# Editing a minibinder against an ASCH domain protein

A methionine lies on a helix of the ASCH domain-containing protein from Hyphomicrobiales, offering its flexible, sulfur-bearing side chain to a partner. Valines, prolines and isoleucines extend this nonpolar surface, and glutamates flank it.

The target sequence: MSTLDLFRHDFVLSIKPEYAVPIVMGTKTVELRRRFPYGTVTGARIYVYATVPIQAVIGYATISTVEQHPVERIWELYQSVAGIKRGDFDEYYAERSSGFVIHLIKPTPLEEAIPLAVLKERLDFTPPQSFAYADDRFRQLVLGS

The starting minibinder, 79 residues long: MTEAERIKATMKERLERILRAVREASERQKRFLRMIYRPALESADLRASEDLLRKLLPHFQEYTRKQRAARGLPPLADM

Structure prediction before any mutation:
Amino acid sequence: MSTLDLFRHDFVLSIKPEYAVPIVMGTKTVELRRRFPYGTVTGARIYVYATVPIQAVIGYATISTVEQHPVERIWELYQSVAGIKRGDFDEYYAERSSGFVIHLIKPTPLEEAIPLAVLKERLDFTPPQSFAYADDRFRQLVLGS
Amino acid sequence: MTEAERIKATMKERLERILRAVREASERQKRFLRMIYRPALESADLRASEDLLRKLLPHFQEYTRKQRAARGLPPLADM
Repeated sequence: MSTLDLFRHDFVLSIKPEYAVPIVMGTKTVELRRRFPYGTVTGARIYVYATVPIQAVIGYATISTVEQHPVERIWELYQSVAGIKRGDFDEYYAERSSGFVIHLIKPTPLEEAIPLAVLKERLDFTPPQSFAYADDRFRQLVLGS
Repeated sequence: MTEAERIKATMKERLERILRAVREASERQKRFLRMIYRPALESADLRASEDLLRKLLPHFQEYTRKQRAARGLPPLADM
């Protein structure tokens, strides 16, 4: 076990369904964020919480790398693979000079969604505004179901 | 027929088209599609749900194409 494994955190990300579904299906390979930790996140799992109307964890993927770029550079490099229209991109990054690109591998849709009601009951879960750390109880609920 | 009933009928028709396109794919893929479609059909904002499912259609088609190719199945005519 490497030292990096001891410090790696898994995440749950709140993602709009129009982006969340392609991520777990593997047709969208990057996730764009305004803020995200990056140094020790390679190999971390992200659990995809799809927002309204789905309101459920629908799958997961693995972070291969996280990059930070000026916003204009993110559009130049990732417009074709990010699955976002220019207007939505501009609104998302309004008043920001830089952003984060999370590269994703091993996308895995769940056989059964875990609805918000179950997440609240079993984990006292509140959907994060952007992301939160996923602890071992979260992992056992998602992977043990 | 009310507007809500019309929108639900349209979404159900689109679901059936996707399920027909994937009928030779795994039961796992069919369950995943239904997992996405059921909350959309039950949503209070059916117009937003319809727009979401329309945006997702090309992704479902691409995924289906890849799964069929990986299994050696021929492509479907309307994919």

That methionine is the target's M25, and the binder meets the site with its second and third helices. All structures and effects on binding described here come from computer prediction, not from experiment. Each step edits the current lead, the best binder so far, and is judged against it.

## Step 1: F32→Y and S43→P

On helix 2, F32 touches target V21, V24, M25 and P109, while the loop residue S43 grazes target P53. What do tyrosine and proline do in their places?

Predicted affinity decreases. Y32 keeps target M25 and hydrogen-bonds to the backbone of target I58, but leaves its other partners, and P43 has no stable contact. Either edit could be responsible.

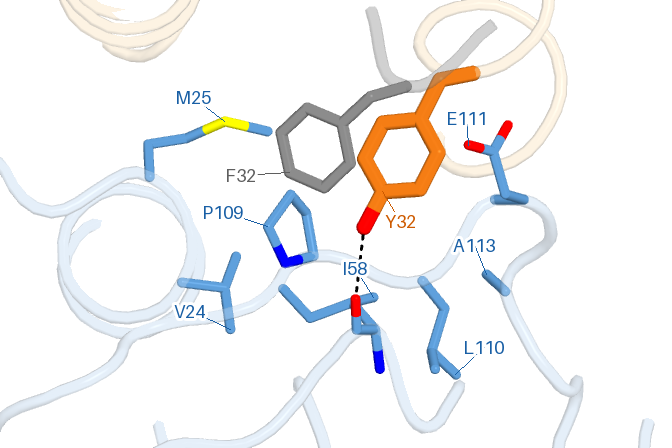
F32→Y near target M25, I58 and P109, with the old side chain gray, the new one orange and target residues blue. These views use one predicted model apiece and draw its polar contacts as dashes; some don't hold up in repeat predictions, and the text doesn't count them.

## Step 2: L52→K and H59→Q

On helix 3, L52 rests against target P17, E18 and P53. H59 meets target P22 and hydrogen-bonds to target T27. How do lysine and glutamine compare?

The pair is predicted to be severely damaging. The binder cannot be placed reliably, so there are no contacts to read. A charge among the target's prolines is one plausible cause.

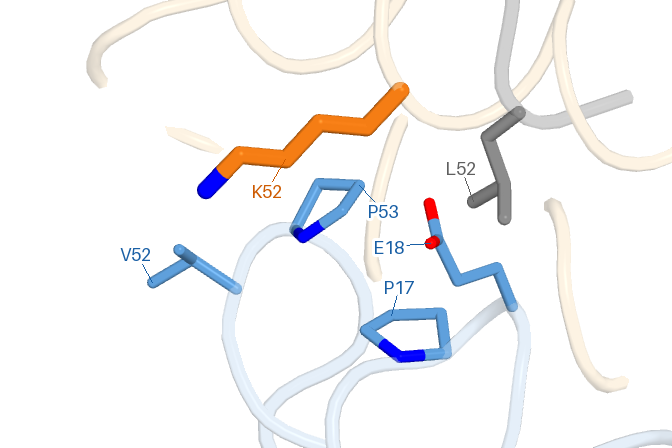
L52→K beside target P17, E18, V52 and P53.

## Step 3: R31→Y

R31 forms a salt bridge with target E111. What happens when a ring replaces the charge?

The design is predicted to bind worse. Y31 lies against target E111 and E112, but its salt bridge is gone, as is that of binder R28. This acidic edge seems to prefer a positive partner.

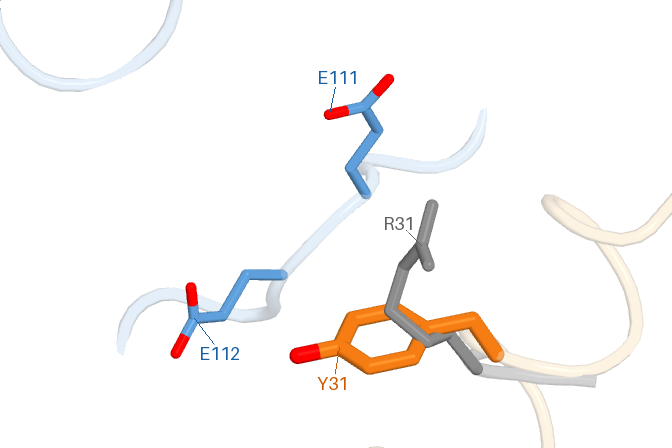
R31→Y beside target E111 and E112.

## Step 4: A40→G and Y63→E

A40 brushes target P53, and Y63 leans on target M25. What follows from glycine and glutamate here?

The result is inferior by the score. E63 still reaches target M25, G40 has no lasting partner, and binder R28 loses target E111. Glycine may loosen the helix, or the new charge may suit methionine poorly.

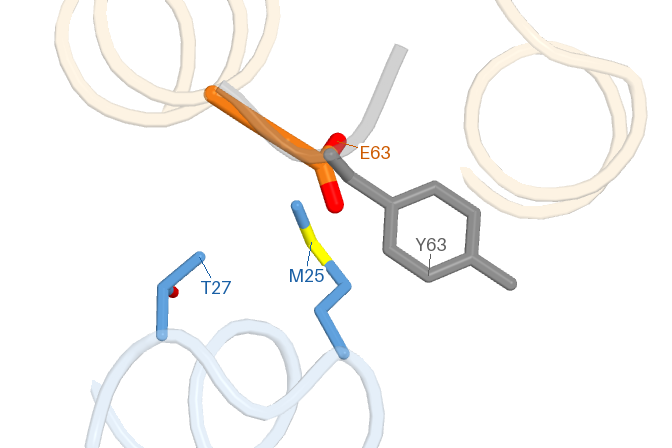
Y63→E near target M25 and T27.

## Step 5: L56→T and Y63→A

L56 covers target E18, V21 and P22, while Y63 meets target M25. What if both shrink?

Predicted affinity decreases. T56 retains only target V21, although A63 still touches target M25. Thinner nonpolar coverage is a likely cost, but the edits are not separated.

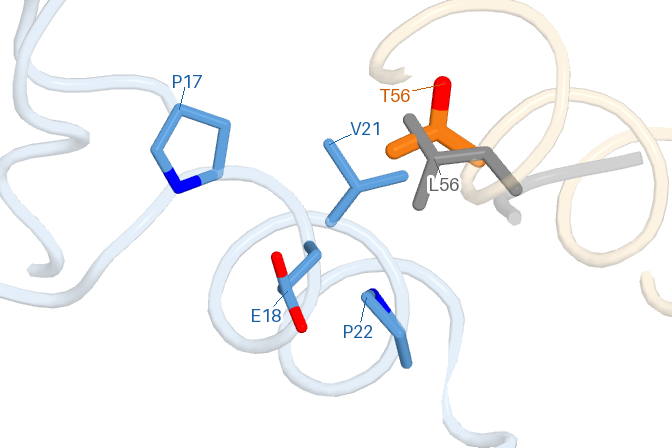
L56→T among target P17, E18, V21 and P22.

## Step 6: F32→M

The current lead is still the starting design, with F32 against target V21, V24, M25 and P109. How does a flexible chain compare with the ring?

The edit is predicted to be tolerated, with no clear change, and is not kept. M32 holds the same partners except target P109, suggesting that the ring itself is dispensable.

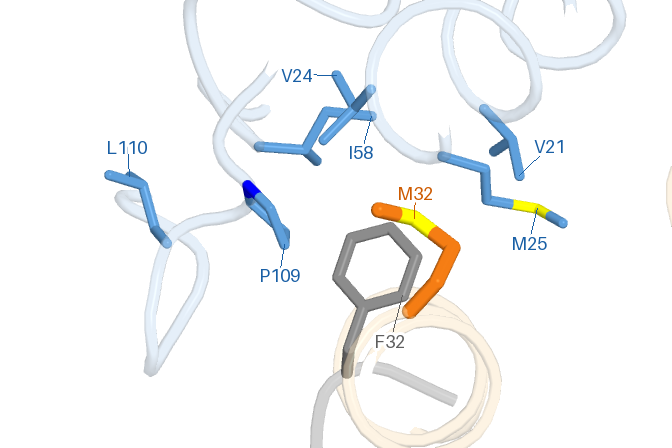
F32→M near target V21, V24, M25 and P109.

## Step 7: F32→A and M35→E

F32 spans the patch from target V21 to P109, and M35 touches target I58, E112 and A113. What comes of alanine and glutamate?

Predicted affinity increases greatly, and this design becomes the current lead. A32 touches only target P109, while E35 lies by target E111 and E112. Binder Q29 and L33 now reach target M25 as binder Y63 leaves it, and binder A48 meets target P53. Removing bulk may let helix 2 settle more snugly.

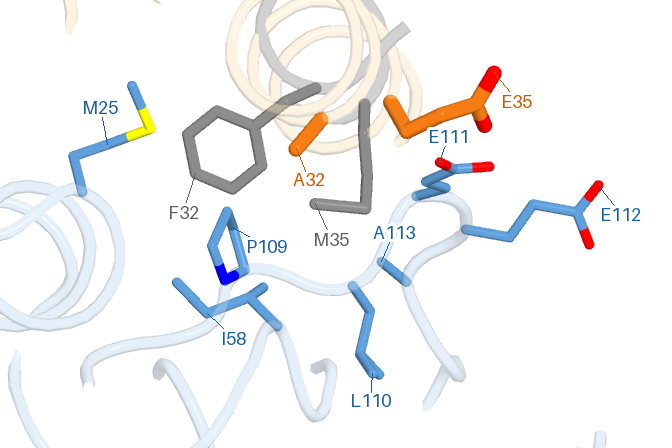
F32→A and M35→E near target M25, P109, E111 and E112.

## Step 8: L52→V and F60→Y

L52 now contacts target P17, E18 and I54, and F60 contacts target V21, M25 and T27. How do close chemical relatives fare?

The design is predicted to bind far worse. V52 touches target P17 and P53, and Y60 keeps only target T27. Shorter reach, an awkward hydroxyl or both could explain it.

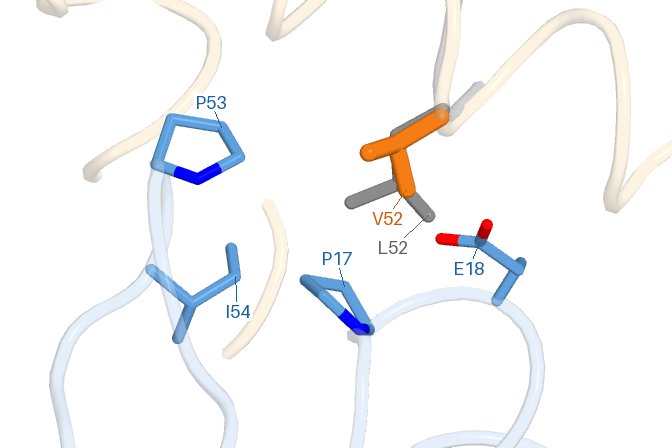
L52→V among target P17, E18, P53 and I54.

## Step 9: A32→F

A32 touches target P109. What if phenylalanine returns while binder E35 stays?

The reversal is far inferior by the score. F32 recovers its old partners, but binder Q29 and L33 lose target M25, and binder A48 loses target P53. This isolates alanine as important to the earlier gain. A large residue can apparently make more contacts itself while holding its neighbors away.

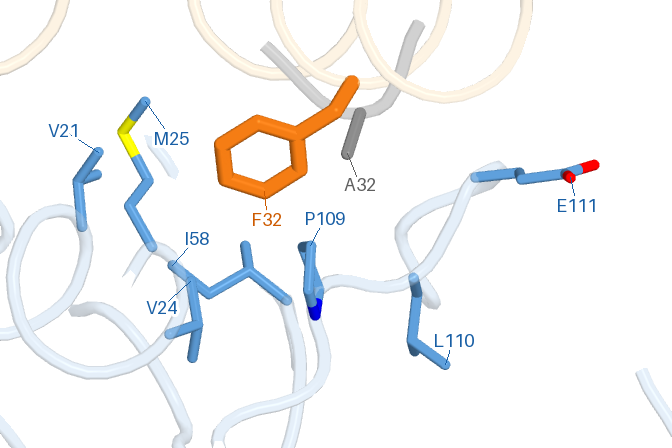
A32→F near target V21, V24, M25 and P109.

## Step 10: A32→T and E35→R

A32 sits by target P109, and E35 by the acidic target E111 and E112. What do threonine and a reversed charge bring?

Predicted affinity decreases sharply. R35 gains a salt bridge to target E111 and backbone hydrogen bonds, and T32 adds target M25, yet binder F60 loses target V21 and M25. The polar gains may not repay that lost packing.

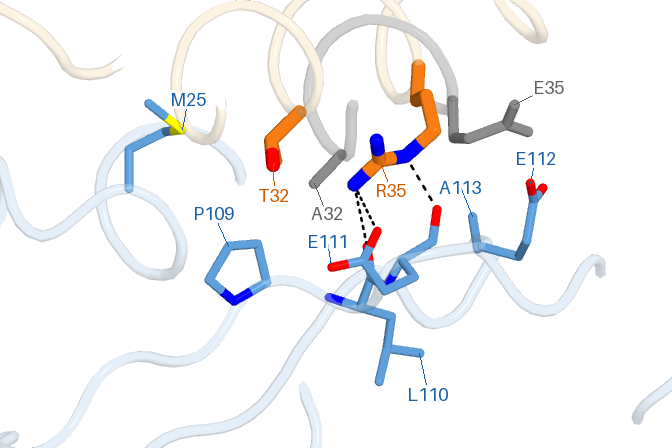
A32→T and E35→R near target M25, P109, L110 and E111.

## Step 11: R28→M and Q29→F

R28 makes a salt bridge with target E111, and Q29 touches target M25. What if both become nonpolar?

Together they are predicted to be highly damaging. M28 touches target E111 without pairing charges. F29 meets target M25 and P109, while binder L33 loses that methionine. Lost charge and crowding are both candidates.

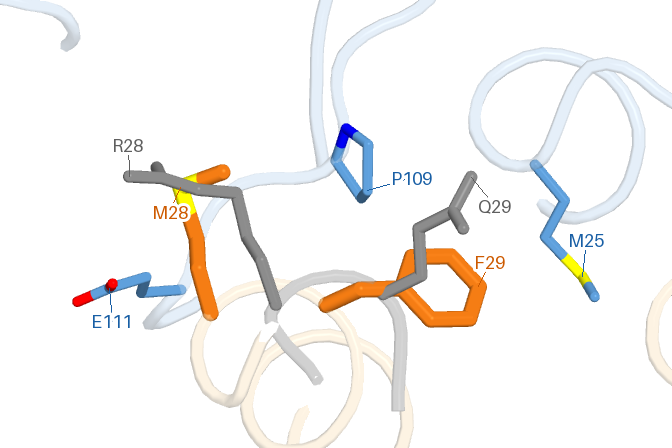
R28→M and Q29→F beside target M25, P109 and E111.

## Step 12: F60→W

F60 lies across target V21, M25 and T27. How does a larger ring do?

This variant is predicted to bind worse. W60 loses target V21, and binder H59 no longer rests against target T27, suggesting a poorer match in shape.

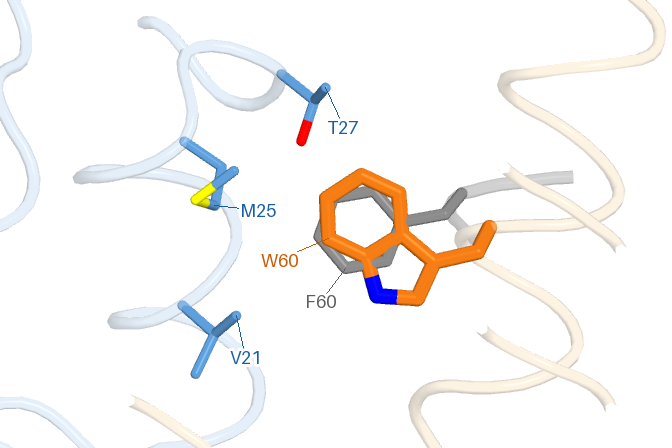
F60→W beside target V21, M25 and T27.

## Step 13: P58→D

The binder's P58, in helix 3, has no consistent contact with the target. What does aspartate do there?

The edit is predicted to be advantageous and joins the current lead. D58 has no regular partner either, so contacts do not explain the gain. Proline lacks the backbone hydrogen that helices use for bonding, and replacing it may steady this helix.

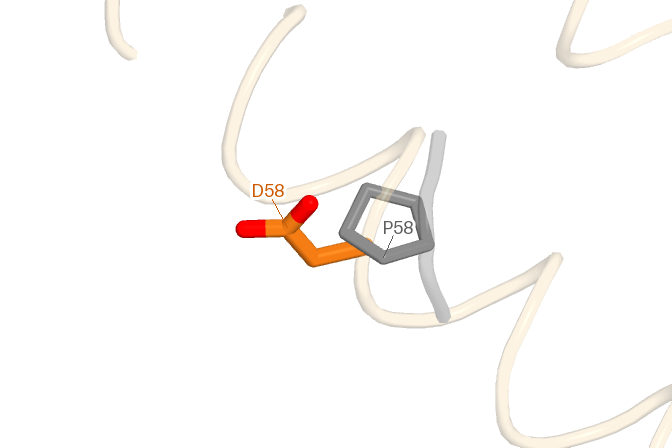
P58→D, with no target residue near enough to draw.

## Step 14: F60→L

In the current lead, F60 still covers target V21, M25 and T27. What about leucine, also nonpolar but smaller?

Predicted affinity decreases steeply. L60 finds no stable partner, and binder R28 and Q29 lose hydrogen bonds to the backbone of target P109 and M25. Leucine probably lacks the ring's reach and flat face.

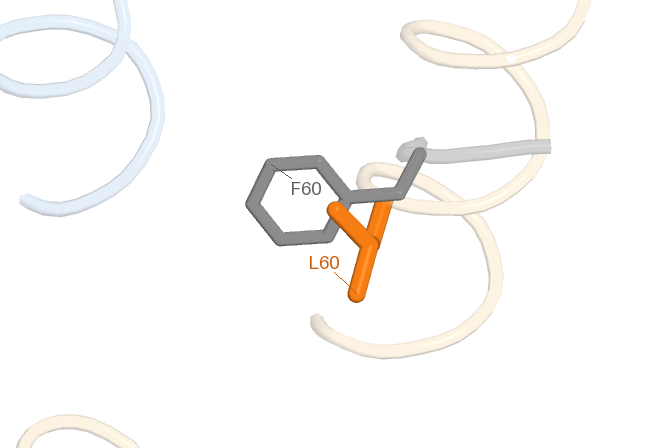
F60→L, with the old binder overlaid on the new pose and no target residue near enough to draw.

## Step 15: K55→I and F60→M

K55 forms a salt bridge with target E18, and F60 meets target V21, M25 and T27. How do isoleucine and methionine serve?

The pair is inferior by the score. The binder shifts, I55 touches target P17 and E18 without a salt bridge, and M60 makes no lasting contact. Either loss could matter.

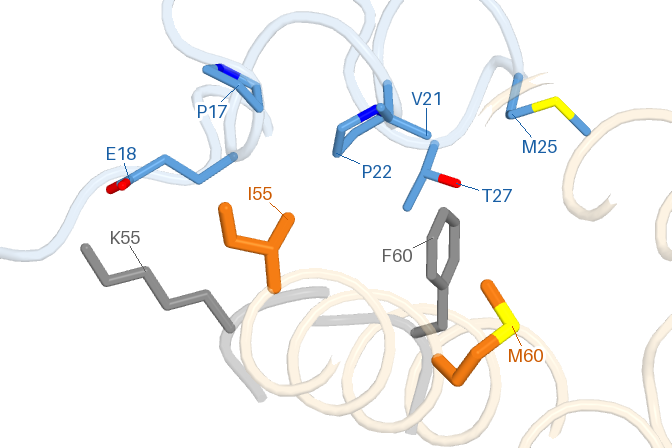
K55→I and F60→M near target P17, E18, V21 and M25.

## Step 16: K55→R

K55 lies against target E18 and pairs with its charge. Does arginine change anything?

Predicted affinity is about the same, and lysine stays. R55 makes the same contacts, so either positive side chain seems adequate.

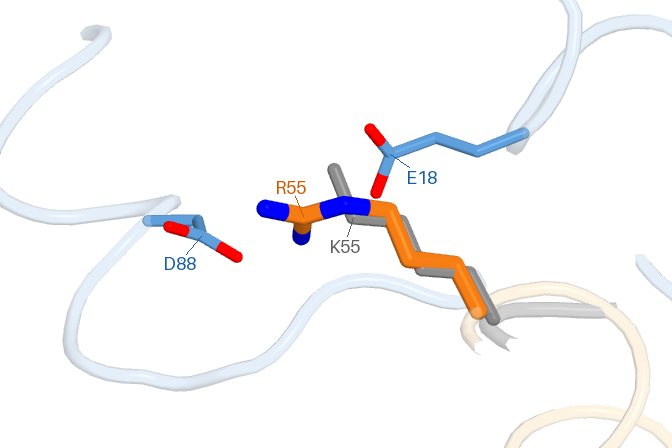
K55→R near target E18 and D88.

## Step 17: A32→G and L52→K

A32 meets target P109, while L52 nestles among target P17, E18, P53 and I54. What follows from glycine and lysine?

The design is predicted to bind much worse. The binder moves, leaving G32 skimming target L110 and K52 touching only target P53. Step 2 also casts suspicion on this lysine, but neither step tests it alone.

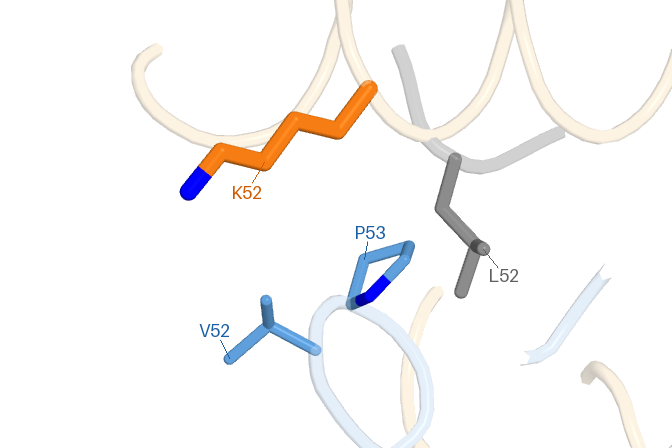
L52→K near target V52 and P53, with the old binder overlaid on the new pose.

## Step 18: F60→D

F60 rests on target V21, M25 and T27. What does aspartate do in this position?

It is predicted to be severely damaging. No dependable arrangement of the complex emerges. A short, charged side chain is presumably ill suited to this largely nonpolar patch.

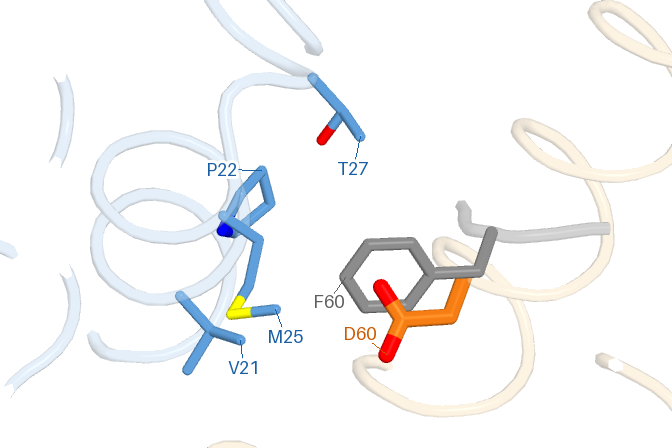
F60→D near target V21, P22, M25 and T27.

## What this target wants

The best design overall carries F32→A, M35→E and P58→D. It is predicted to bind far better than the start, with a confidently modelled interface.

Its sequence: MTEAERIKATMKERLERILRAVREASERQKRALREIYRPALESADLRASEDLLRKLLDHFQEYTRKQRAARGLPPLADM

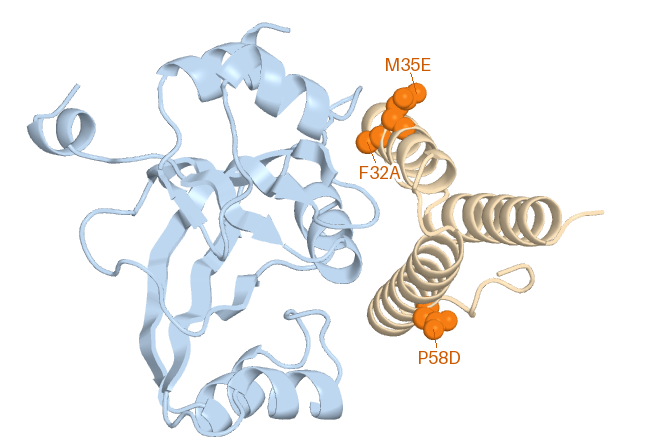
The final complex, with the target pale blue, the binder pale orange and side chains that differ from the start as orange spheres.

On helix 3, the predictions favor phenylalanine at binder position 60, against target V21, M25 and T27. Larger, smaller and charged replacements each lower predicted affinity. Leucines at 52 and 56 extend the nonpolar face, though their support comes from paired edits, and binder H59 hydrogen-bonds to target T27. Away from the contact surface, aspartate is favored over proline at binder position 58.

On helix 2, the predictions favor alanine at 32, apparently so that binder Q29 and L33 can reach target M25, while binder I36 and P39 cover target I54. Binder E35 is carried along without evidence of a benefit of its own. At the edges, the favored design sets arginines at 28 and 31 against target E111, and either lysine or arginine at 55 suits target E18.

The predictions argue against bulk at binder position 32, charge within the nonpolar face, and giving up the flanking salt bridges for nonpolar contact.